# Minibinder variants against ribosomal protein bL31B

The target is large ribosomal subunit protein bL31B from Burkholderia mallei.

Target sequence: MKQGIHPDYREVVFQDMSNGFKFITRSTIQTRETIEFEGKTYPLAKIEVSSESHSFYTGQQKIMDTAGRVEKFKNKFGARASGKAAK

Starting binder: SLARYRNKFLYLINITITLMEMLENGKLPMPSDEENKRIYKEHERKVMPVIFSISSVEALKALSEKELKRKIDLLKNFIAFILALQQ

This is the structural model for those sequences.
């Protein structure tokens, strides 16, 4: 069967399989499953990346943990990206 | 609510960082064709400032709902693009 030559750009539900979080956005991603979301049926794309960034502490601790992760990311990627590495 | 958008934003930030780290360390393949390379670079250019904007609790709390929604959409679009490439 022919695949993806002209993929549809349509709303897809993306669901994080580790915690059930989901969001909707437009995508050409091909899916085999559907999900009912707010009374409508959408293609379902499953997200299977490790994303446990929850904190057992306060919401402020979660923000600080994320900021720390951002700082490490910035040290590794920042000169490349902010220095116009993308273009 | 504003808190709900902040939590969604932090979550999507962490997913985005995870995906970019996986691309860098070879756990996900980088785009190989020239069109997808250009699209990736355009996404990267848009999301890097979004990631870097989380420097402190104060910086996050200063973002308006409108600004959070816009940044969230940029992250969603990048995530959806990367996941579609994994087809």
């Amino acid at each position: 069967m022919k695949q993806g030559i002209h993929p549809d750009y349509r709303e897809v539900v993306f669901q994080d399989m580790s915690n059930g979080f989901k969001f909707i956005t437009r995508s050409t991603i091909q899916t085999r499953e559907t999900i009912e979301f707010e009374g409508k049926t959408y293609p379902l794309a499953k997200i299977e990346v490790s994303s446990e960034s929850h904190s057992f502490y306060t919401g402020q601790q979660k923000i600080m943990d994320t900021a720390g992760r951002v700082e490490k990311f910035k040290n590794k990627f920042g000169a490349r990206a902010s220095g116009k590495a993308a273009k | 609510s504003l808190a709900r958008y902040r939590n969604k934003f932090l979550y999507l930030i962490n997913i985005t960082i995870t995906l970019m780290e996986m691309l860098e360390n070879g756990k996900l393949p980088m785009p190989s064709d020239e069109e997808n390379k250009r699209i990736y670079k355009e996404h990267e250019r848009k999301v890097m400032p979004v990631i870097f904007s989380i420097s402190s609790v104060e910086a996050l709390k200063a973002l308006s709902e409108k600004e959070l929604k816009r940044k969230i959409d940029l992250l969603k679009n990048f995530i959806a693009f990367i996941l579609a490439l994994q087809q």

All structures and changes in binding described here are computed predictions, and none has been confirmed by measurement.

## The target surface facing binder helices 1 and 2

Trial 1 models I54A, which appears to enhance binding and becomes the baseline. In binder helix 2, Ile54 only grazes target Ala67 and Val70, and alanine does the same, while binder Phe52 loses its contact with target Gly78. A large branched side chain seems unnecessary here, but the contacts do not explain the gain.

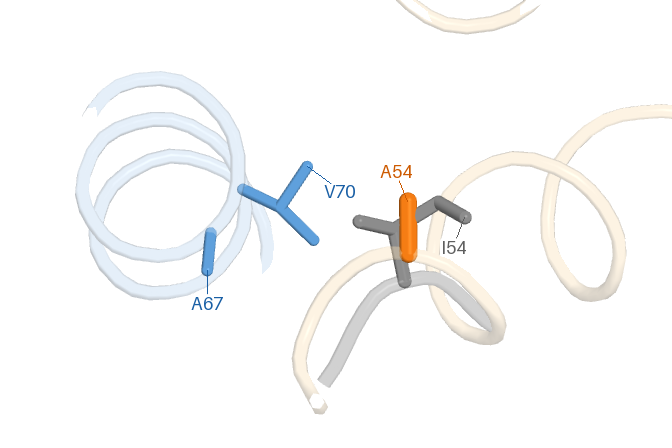
I54A near target Ala67 and Val70, with the old side chain gray, the new one orange and target residues blue. Only one of the repeated predictions is pictured each time, with dashes for its possible hydrogen bonds; only those that persist from model to model count as bonds in the text.

Trial 2 combines N14L, I15Y, S55D and K76Q, a predicted regression from the baseline. In binder helix 1, Asn14 hydrogen-bonds to target Thr66 and Arg69; leucine rests against them and Phe56 without those bonds. Binder Tyr15 reaches target Ile47 and Val49, and binder Gln76 keeps the lysine's contacts. Binder Asp55 forms a salt bridge with target Lys74 but lies near the like charge of Glu71. No single edit can be blamed.

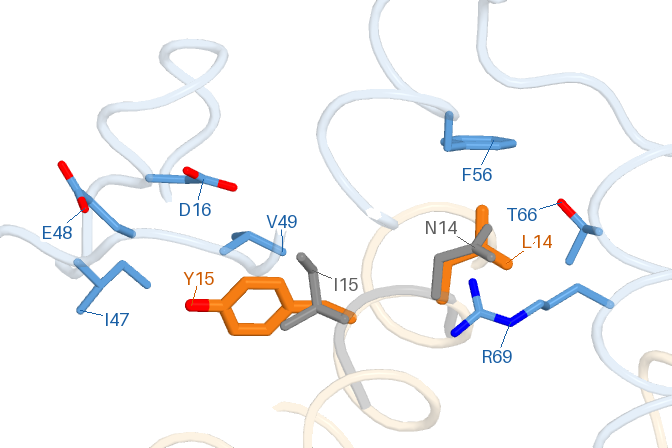
N14L and I15Y with target Ile47, Val49, Phe56, Thr66 and Arg69.

Trial 3, with I13S, N14V, T18E and F52D, is predicted to give a slightly worse binder. Binder Val14 and Glu18 give up hydrogen bonds to target Arg69 and meet Ser53 instead, while binder Ser13 has no lasting contact. Binder Asp52 trades aromatic packing on target Phe73 for a salt bridge with Lys74. The new polar contacts may partly repay the losses, but the baseline stands.

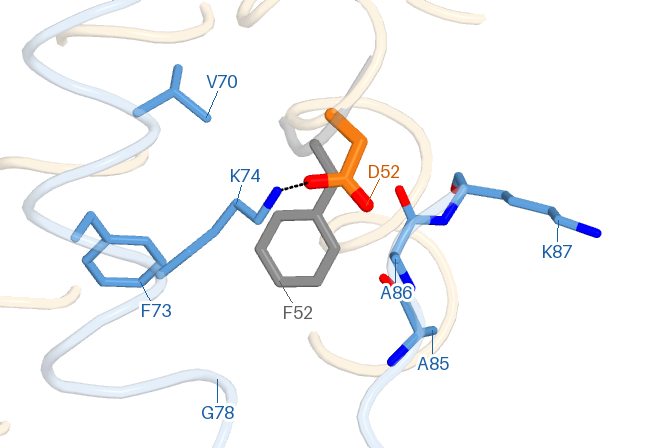
F52D with target Phe73, Lys74, Ala86 and Lys87.

Carrying S55Y, the modeled complex of trial 4 appears as stable as the baseline, and the edit is not kept. Binder Ser55 in helix 2 only brushes the target helix, whereas tyrosine lies against target Val70, Glu71 and Lys74. There seems to be room for a ring beside these partly charged neighbors, but little reward for placing one there.

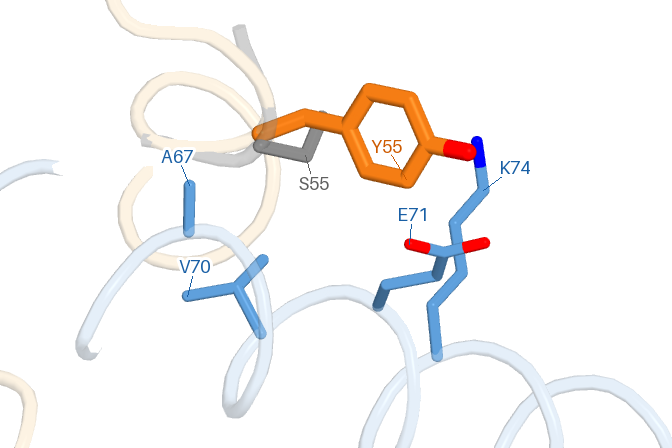
S55Y beside target Ala67, Val70, Glu71 and Lys74.

## The target's strands and binder helices 1 and 4

With M20L, L23W, A80M and A84Y included, the binder of trial 5 is expected to fall far below the baseline. Before the edits, binder Met20 touches target Phe73, binder Ala80 and Ala84 sit against target Phe14 and Ile29, and binder Leu23 has no regular partner. The variant cannot be placed reliably, so its contacts are unknown. Crowding where the small alanines of helix 4 meet the target is one possible cause.

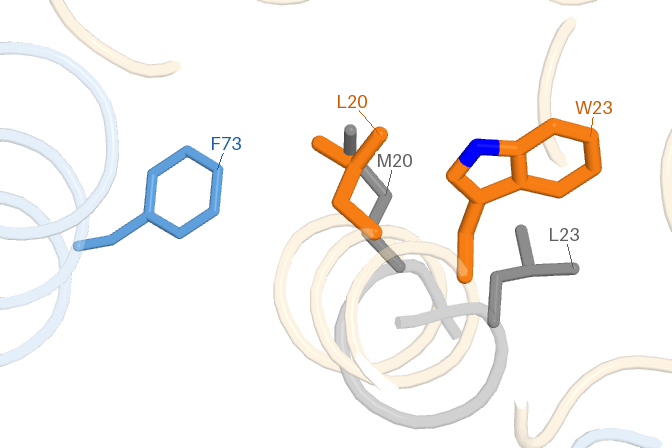
M20L and L23W near target Phe73, with the old binder laid onto the new pose.

Trial 6 models K76Q alone, and it appears to impair binding slightly. Binder Lys76 in helix 4 lies across target strand residues Phe23 and Thr25, and glutamine keeps both contacts. Lysine's longer aliphatic stem or its charge may suit this site a little better, though the contacts show no clear reason. Lysine stays.

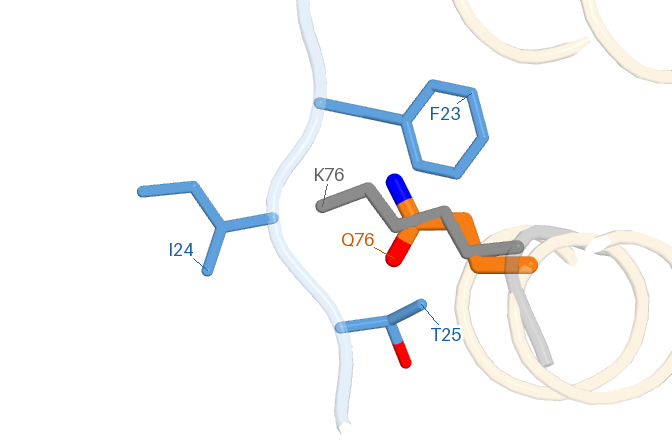
K76Q beside target Phe23, Ile24 and Thr25.

Trial 7 introduces L19W, computed as a step down from the baseline. Binder Leu19 in helix 1 makes no consistent target contact. Tryptophan reaches target Ile47 and Val49, but binder Ile79 loses its packing against target Phe23. The bulky ring may disturb how helices 1 and 4 sit on the strands, costing more than its hydrophobic contact returns.

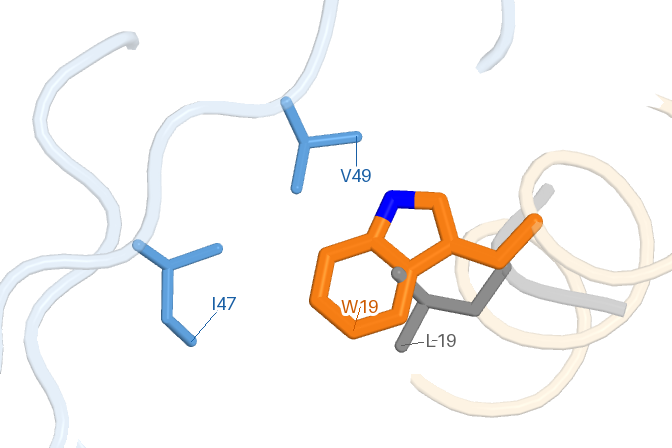
L19W with target Ile47 and Val49.

Trial 8, K8Q, is predicted to give a slightly better binder and joins the baseline. Both side chains, early in binder helix 1, rest on target Phe21, and farther away binder Val57 gains contact with target Met64. A neutral amide may be easier to accommodate beside an aromatic ring than a charge that needs water, but the local packing alone does not explain the gain.

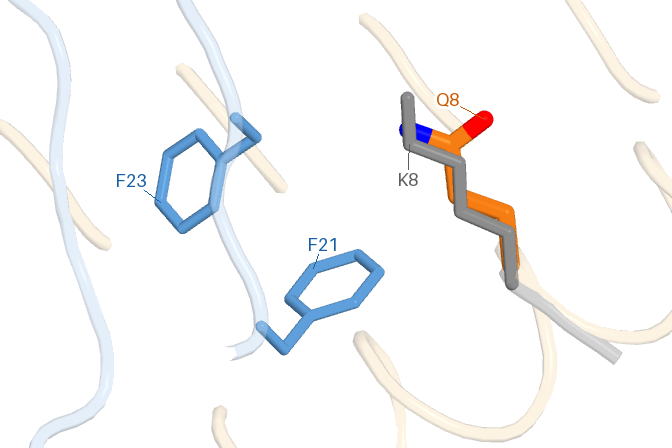
K8Q near target Phe21 and Phe23.

Carrying K76W, the complex of trial 9 is predicted to be far less stable than the baseline. Binder Lys76 lies on target Phe23 and Thr25, whereas the tryptophan variant has no dependable bound arrangement. Since glutamine costs only a little here, the position probably needs a slender, flexible side chain and cannot fit a rigid double ring.

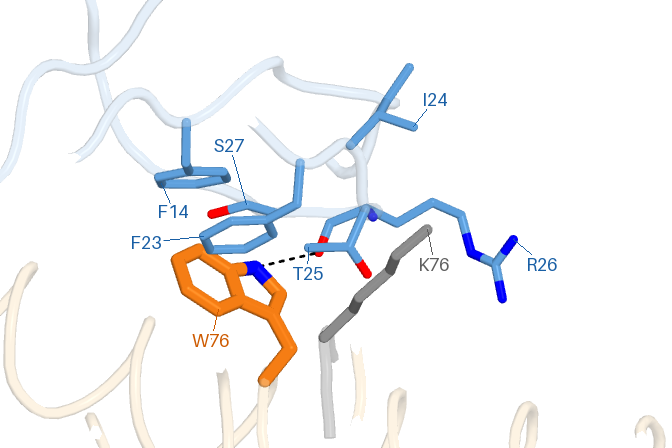
K76W with target Phe14 and the stretch from Phe23 to Ser27.

## Around target Thr25, Arg69 and Lys74

With N14M, M48F, K76Q and N77E, the binder of trial 10 is expected to track the baseline closely. Binder Met14 replaces hydrogen bonds with packing against target Phe56, Thr66 and Arg69. Binder Phe48 keeps target Phe73 and Phe77 and adds Arg80 and Ala81. In binder helix 4, Gln76 holds its contacts while Glu77 loses the hydrogen bond to target Thr25. Added packing may offset the lost bonds, and none of the edits is kept.

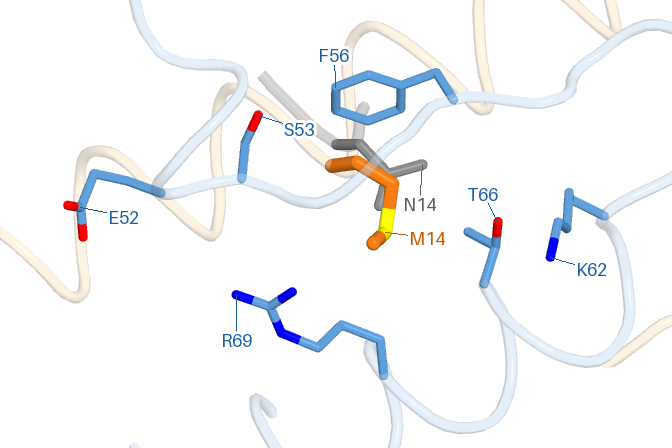
N14M among target Phe56, Thr66, Arg69 and their neighbors.

Trial 11 models I13V, which appears to leave binding unaffected. Isoleucine and valine at this site in binder helix 1 both skim target Thr66 and Val70. The removed carbon probably contributes little at such a loose contact, and the baseline keeps isoleucine.

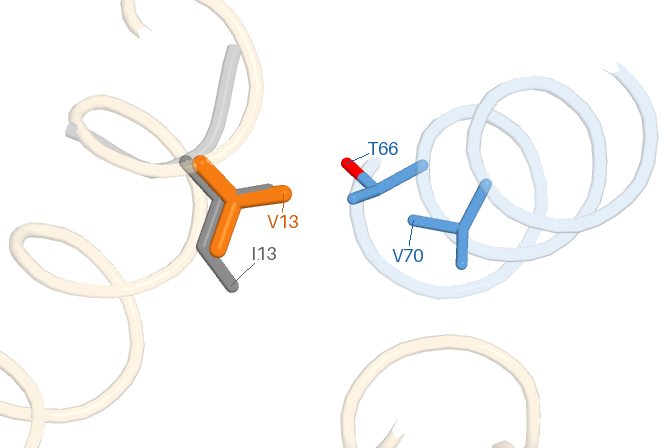
I13V near target Thr66 and Val70.

Trial 12 brings E21W, E24I, N77T and A84Q, with no predicted change from the baseline. Binder Glu21 loses salt bridges to target Arg69 and Lys76, and binder Glu24 loses one to target Arg80; their replacements lean on target Lys76 and Phe77, respectively. Binder Thr77 drops the hydrogen bond to target Thr25, while binder Gln84 adds one to target Thr28. Gains and losses may cancel, and the set is not carried forward.

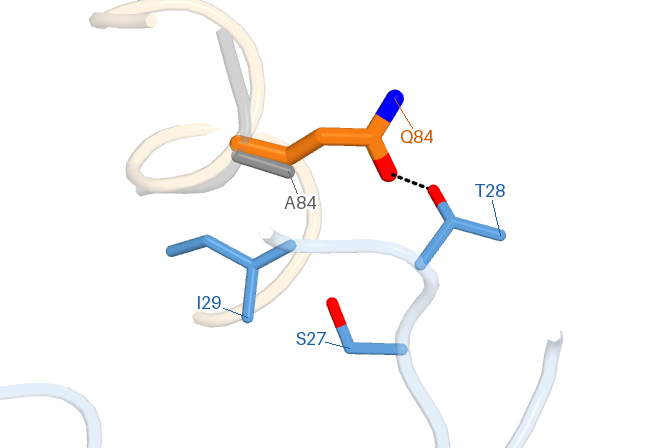
A84Q beside target Ser27, Thr28 and Ile29.

Trial 13, with S55D, L60I, N77E and A80G, is predicted to give a better binder, and all four edits enter the baseline. Binder Asp55 turns a glancing contact into a salt bridge with target Lys74. In helix 3, binder Ile60 keeps target Ile63 and adds Ala67. Binder Glu77 exchanges the hydrogen bond to target Thr25 for a salt bridge with Arg26, and binder Gly80 gives up packing on target Phe14 for a backbone hydrogen bond with Ser27.

Complementary charges and a closer approach by helix 4 are plausible reasons, but the credit belongs to the set. S55D and N77E each appear in an earlier combination that brings no gain.

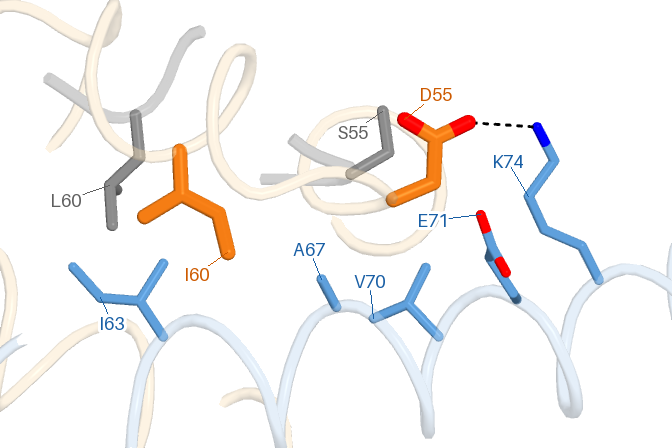
S55D and L60I along target Ile63, Ala67, Val70, Glu71 and Lys74.

Carrying F52D, the modeled complex of trial 14 appears about as stable as the baseline. Binder Phe52 in helix 2 covers target Phe73, Lys74 and Gly78. Aspartate touches only target Lys74, without the salt bridge it forms in trial 3. The ring seems dispensable, perhaps because other binder residues also cover target Phe73, but it stays in the baseline.

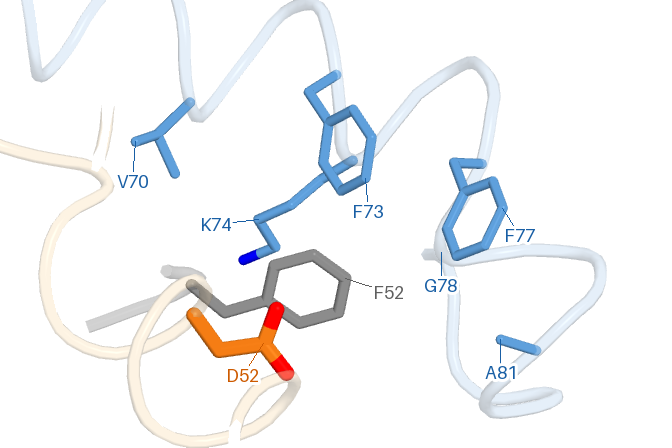
F52D facing target Phe73, Lys74, Phe77 and Gly78.

## Around target Asp16, Ile29 and Ile63

With I15R, M48Y, I51V and V57E included, the binder of trial 15 is expected to match the baseline, which is retained. Binder Ile15 hardly reaches the target, whereas arginine forms a salt bridge with target Asp16. Binder Glu57 keeps target Ile63 and Met64 and adds a hydrogen bond to Gln60. However, binder Val51 loses target Phe73, and binder Tyr48 swaps target Phe77 for Ala81. The new polar bonds may merely balance the lost aromatic contacts.

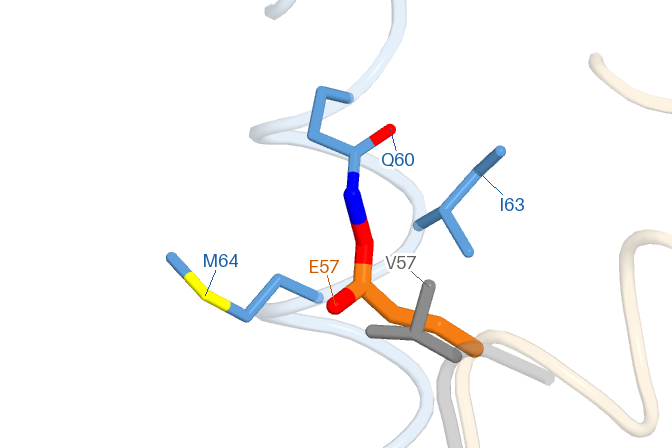
V57E with target Gln60, Ile63 and Met64.

Trial 16 models Y11I, and binding appears essentially unchanged. Binder Tyr11 in helix 1 hydrogen-bonds to target Asp16 and lies against Phe21 and Phe56; isoleucine retains only target Phe21. That hydrophobic contact may suffice, or a new hydrogen bond from binder Asn7 to target Lys62 may compensate. Tyrosine stays.

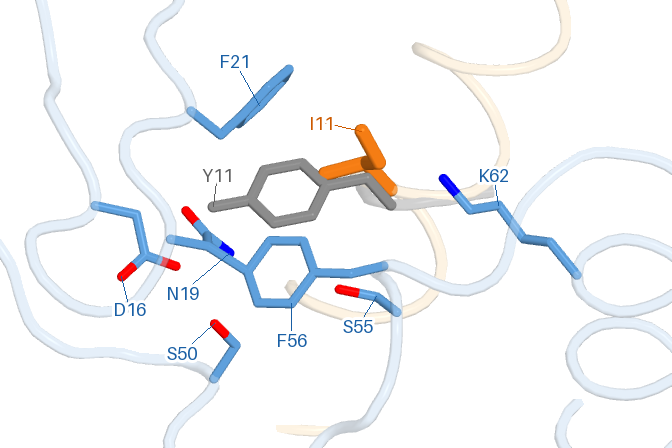
Y11I among target Asp16, Phe21, Phe56 and Lys62.

Trial 17 introduces Q87N, computed as level with the baseline and not kept. At the binder's C terminus, both amides touch target Ile29 and Gln30 and hydrogen-bond to the backbone of the latter. The chain end is probably flexible enough to make up for the shorter side chain.

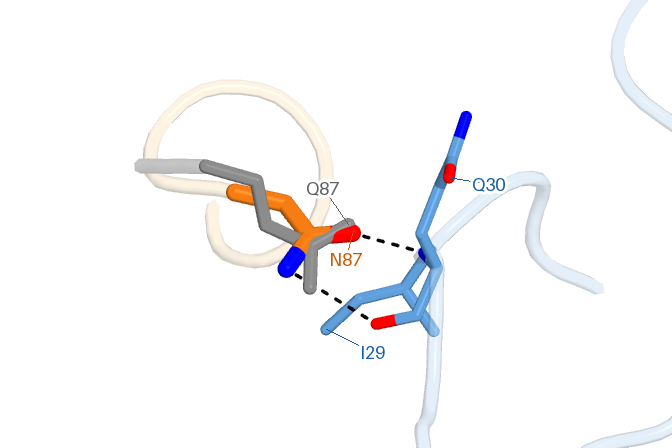
Q87N beside target Ile29 and Gln30.

Trial 18, with T18D, F52L, G80N and L83Y, is predicted to give a far worse binder. Binder Asp18 turns a hydrogen bond with target Arg69 into a salt bridge, and binder Leu52 keeps target Phe73 and Lys74. Binder Asn80 bonds to target Tyr9, Arg26 and Ser27, while binder Tyr83 adds target Val49 to Phe14 and Ile47. These contacts look favorable and do not explain the drop. Binder Gln8 and Tyr11 lose some former partners, however, so extra bulk on helix 4 may shift the fit along the strands.

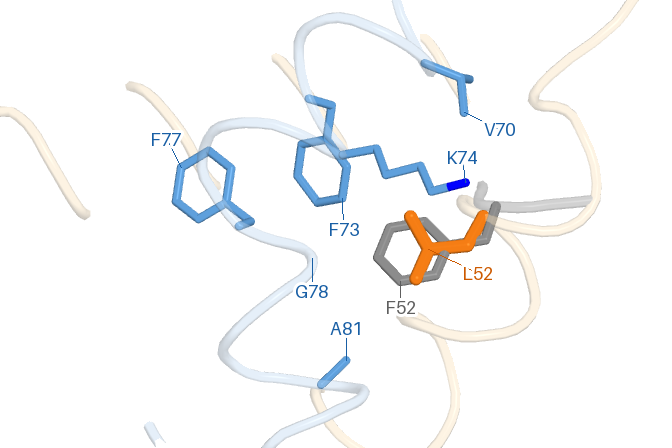
F52L facing target Phe73, Lys74, Phe77 and Gly78.

Carrying I60W, the modeled complex of trial 19 appears less stable than the baseline. Binder Ile60 in helix 3 nestles against target Ile63 and Ala67, whereas tryptophan finds no lasting contact. Binder Arg6 and Leu10 also lose target Ile63. The ring probably cannot fit where leucine and isoleucine do, and displaces this end of the target helix.

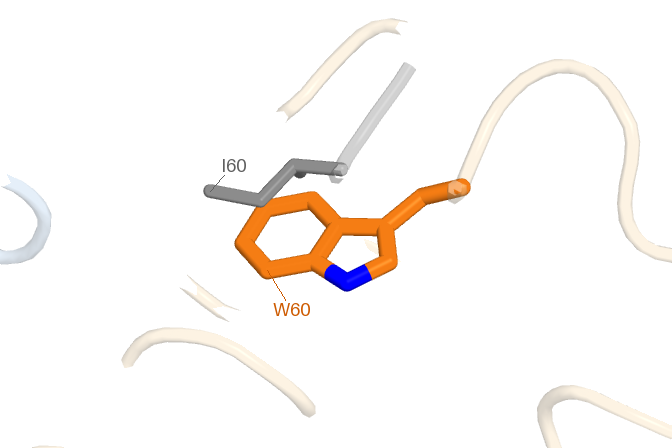
I60W with the old binder laid onto the new pose and no target residue close enough to draw.

## The whole interface

The best design is that of trial 13, carrying K8Q, I54A, S55D, L60I, N77E and A80G. It is predicted to bind far better than the start, with moderate confidence in the modeled interface.

Final binder: SLARYRNQFLYLINITITLMEMLENGKLPMPSDEENKRIYKEHERKVMPVIFSADSVEAIKALSEKELKRKIDLLKEFIGFILALQQ

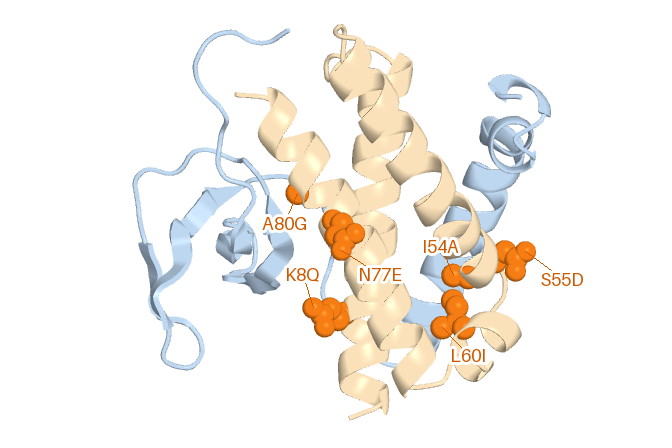
The final complex, with the target pale blue, the binder pale orange and side chains that differ from the start as orange spheres.

Along the target helix, the predictions favor a hydrophobic face of moderate bulk. Binder Leu10, Val57 and Ile60 surround target Ile63, while binder Ile17, Met20, Met48 and Ile51 cover target Phe73, and alanine is preferred to isoleucine at binder position 54. Polar residues border this face: binder Asn14, Thr18 and Glu21 engage target Arg69, and binder Glu24 and Asp55 pair with target Arg80 and Lys74. Several of these bonds can be traded away in combined edits without a net predicted cost.

On the strands, the predictions favor glutamine at binder position 8, lysine at 76, and aliphatic residues at 12, 79 and 83 against target Phe23, Phe14 and Ile47. Binder Glu77 and Gly80 suit target Arg26 and Ser27, although their benefit is seen only together with binder Asp55 and Ile60.

Binder positions 11, 13, 52 and 87 tolerate the single edits tried. The predictions argue against tryptophan at 19, 60 and especially 76. They also suggest keeping position 80 small, since both combinations that enlarge it fare far worse, though neither isolates that edit.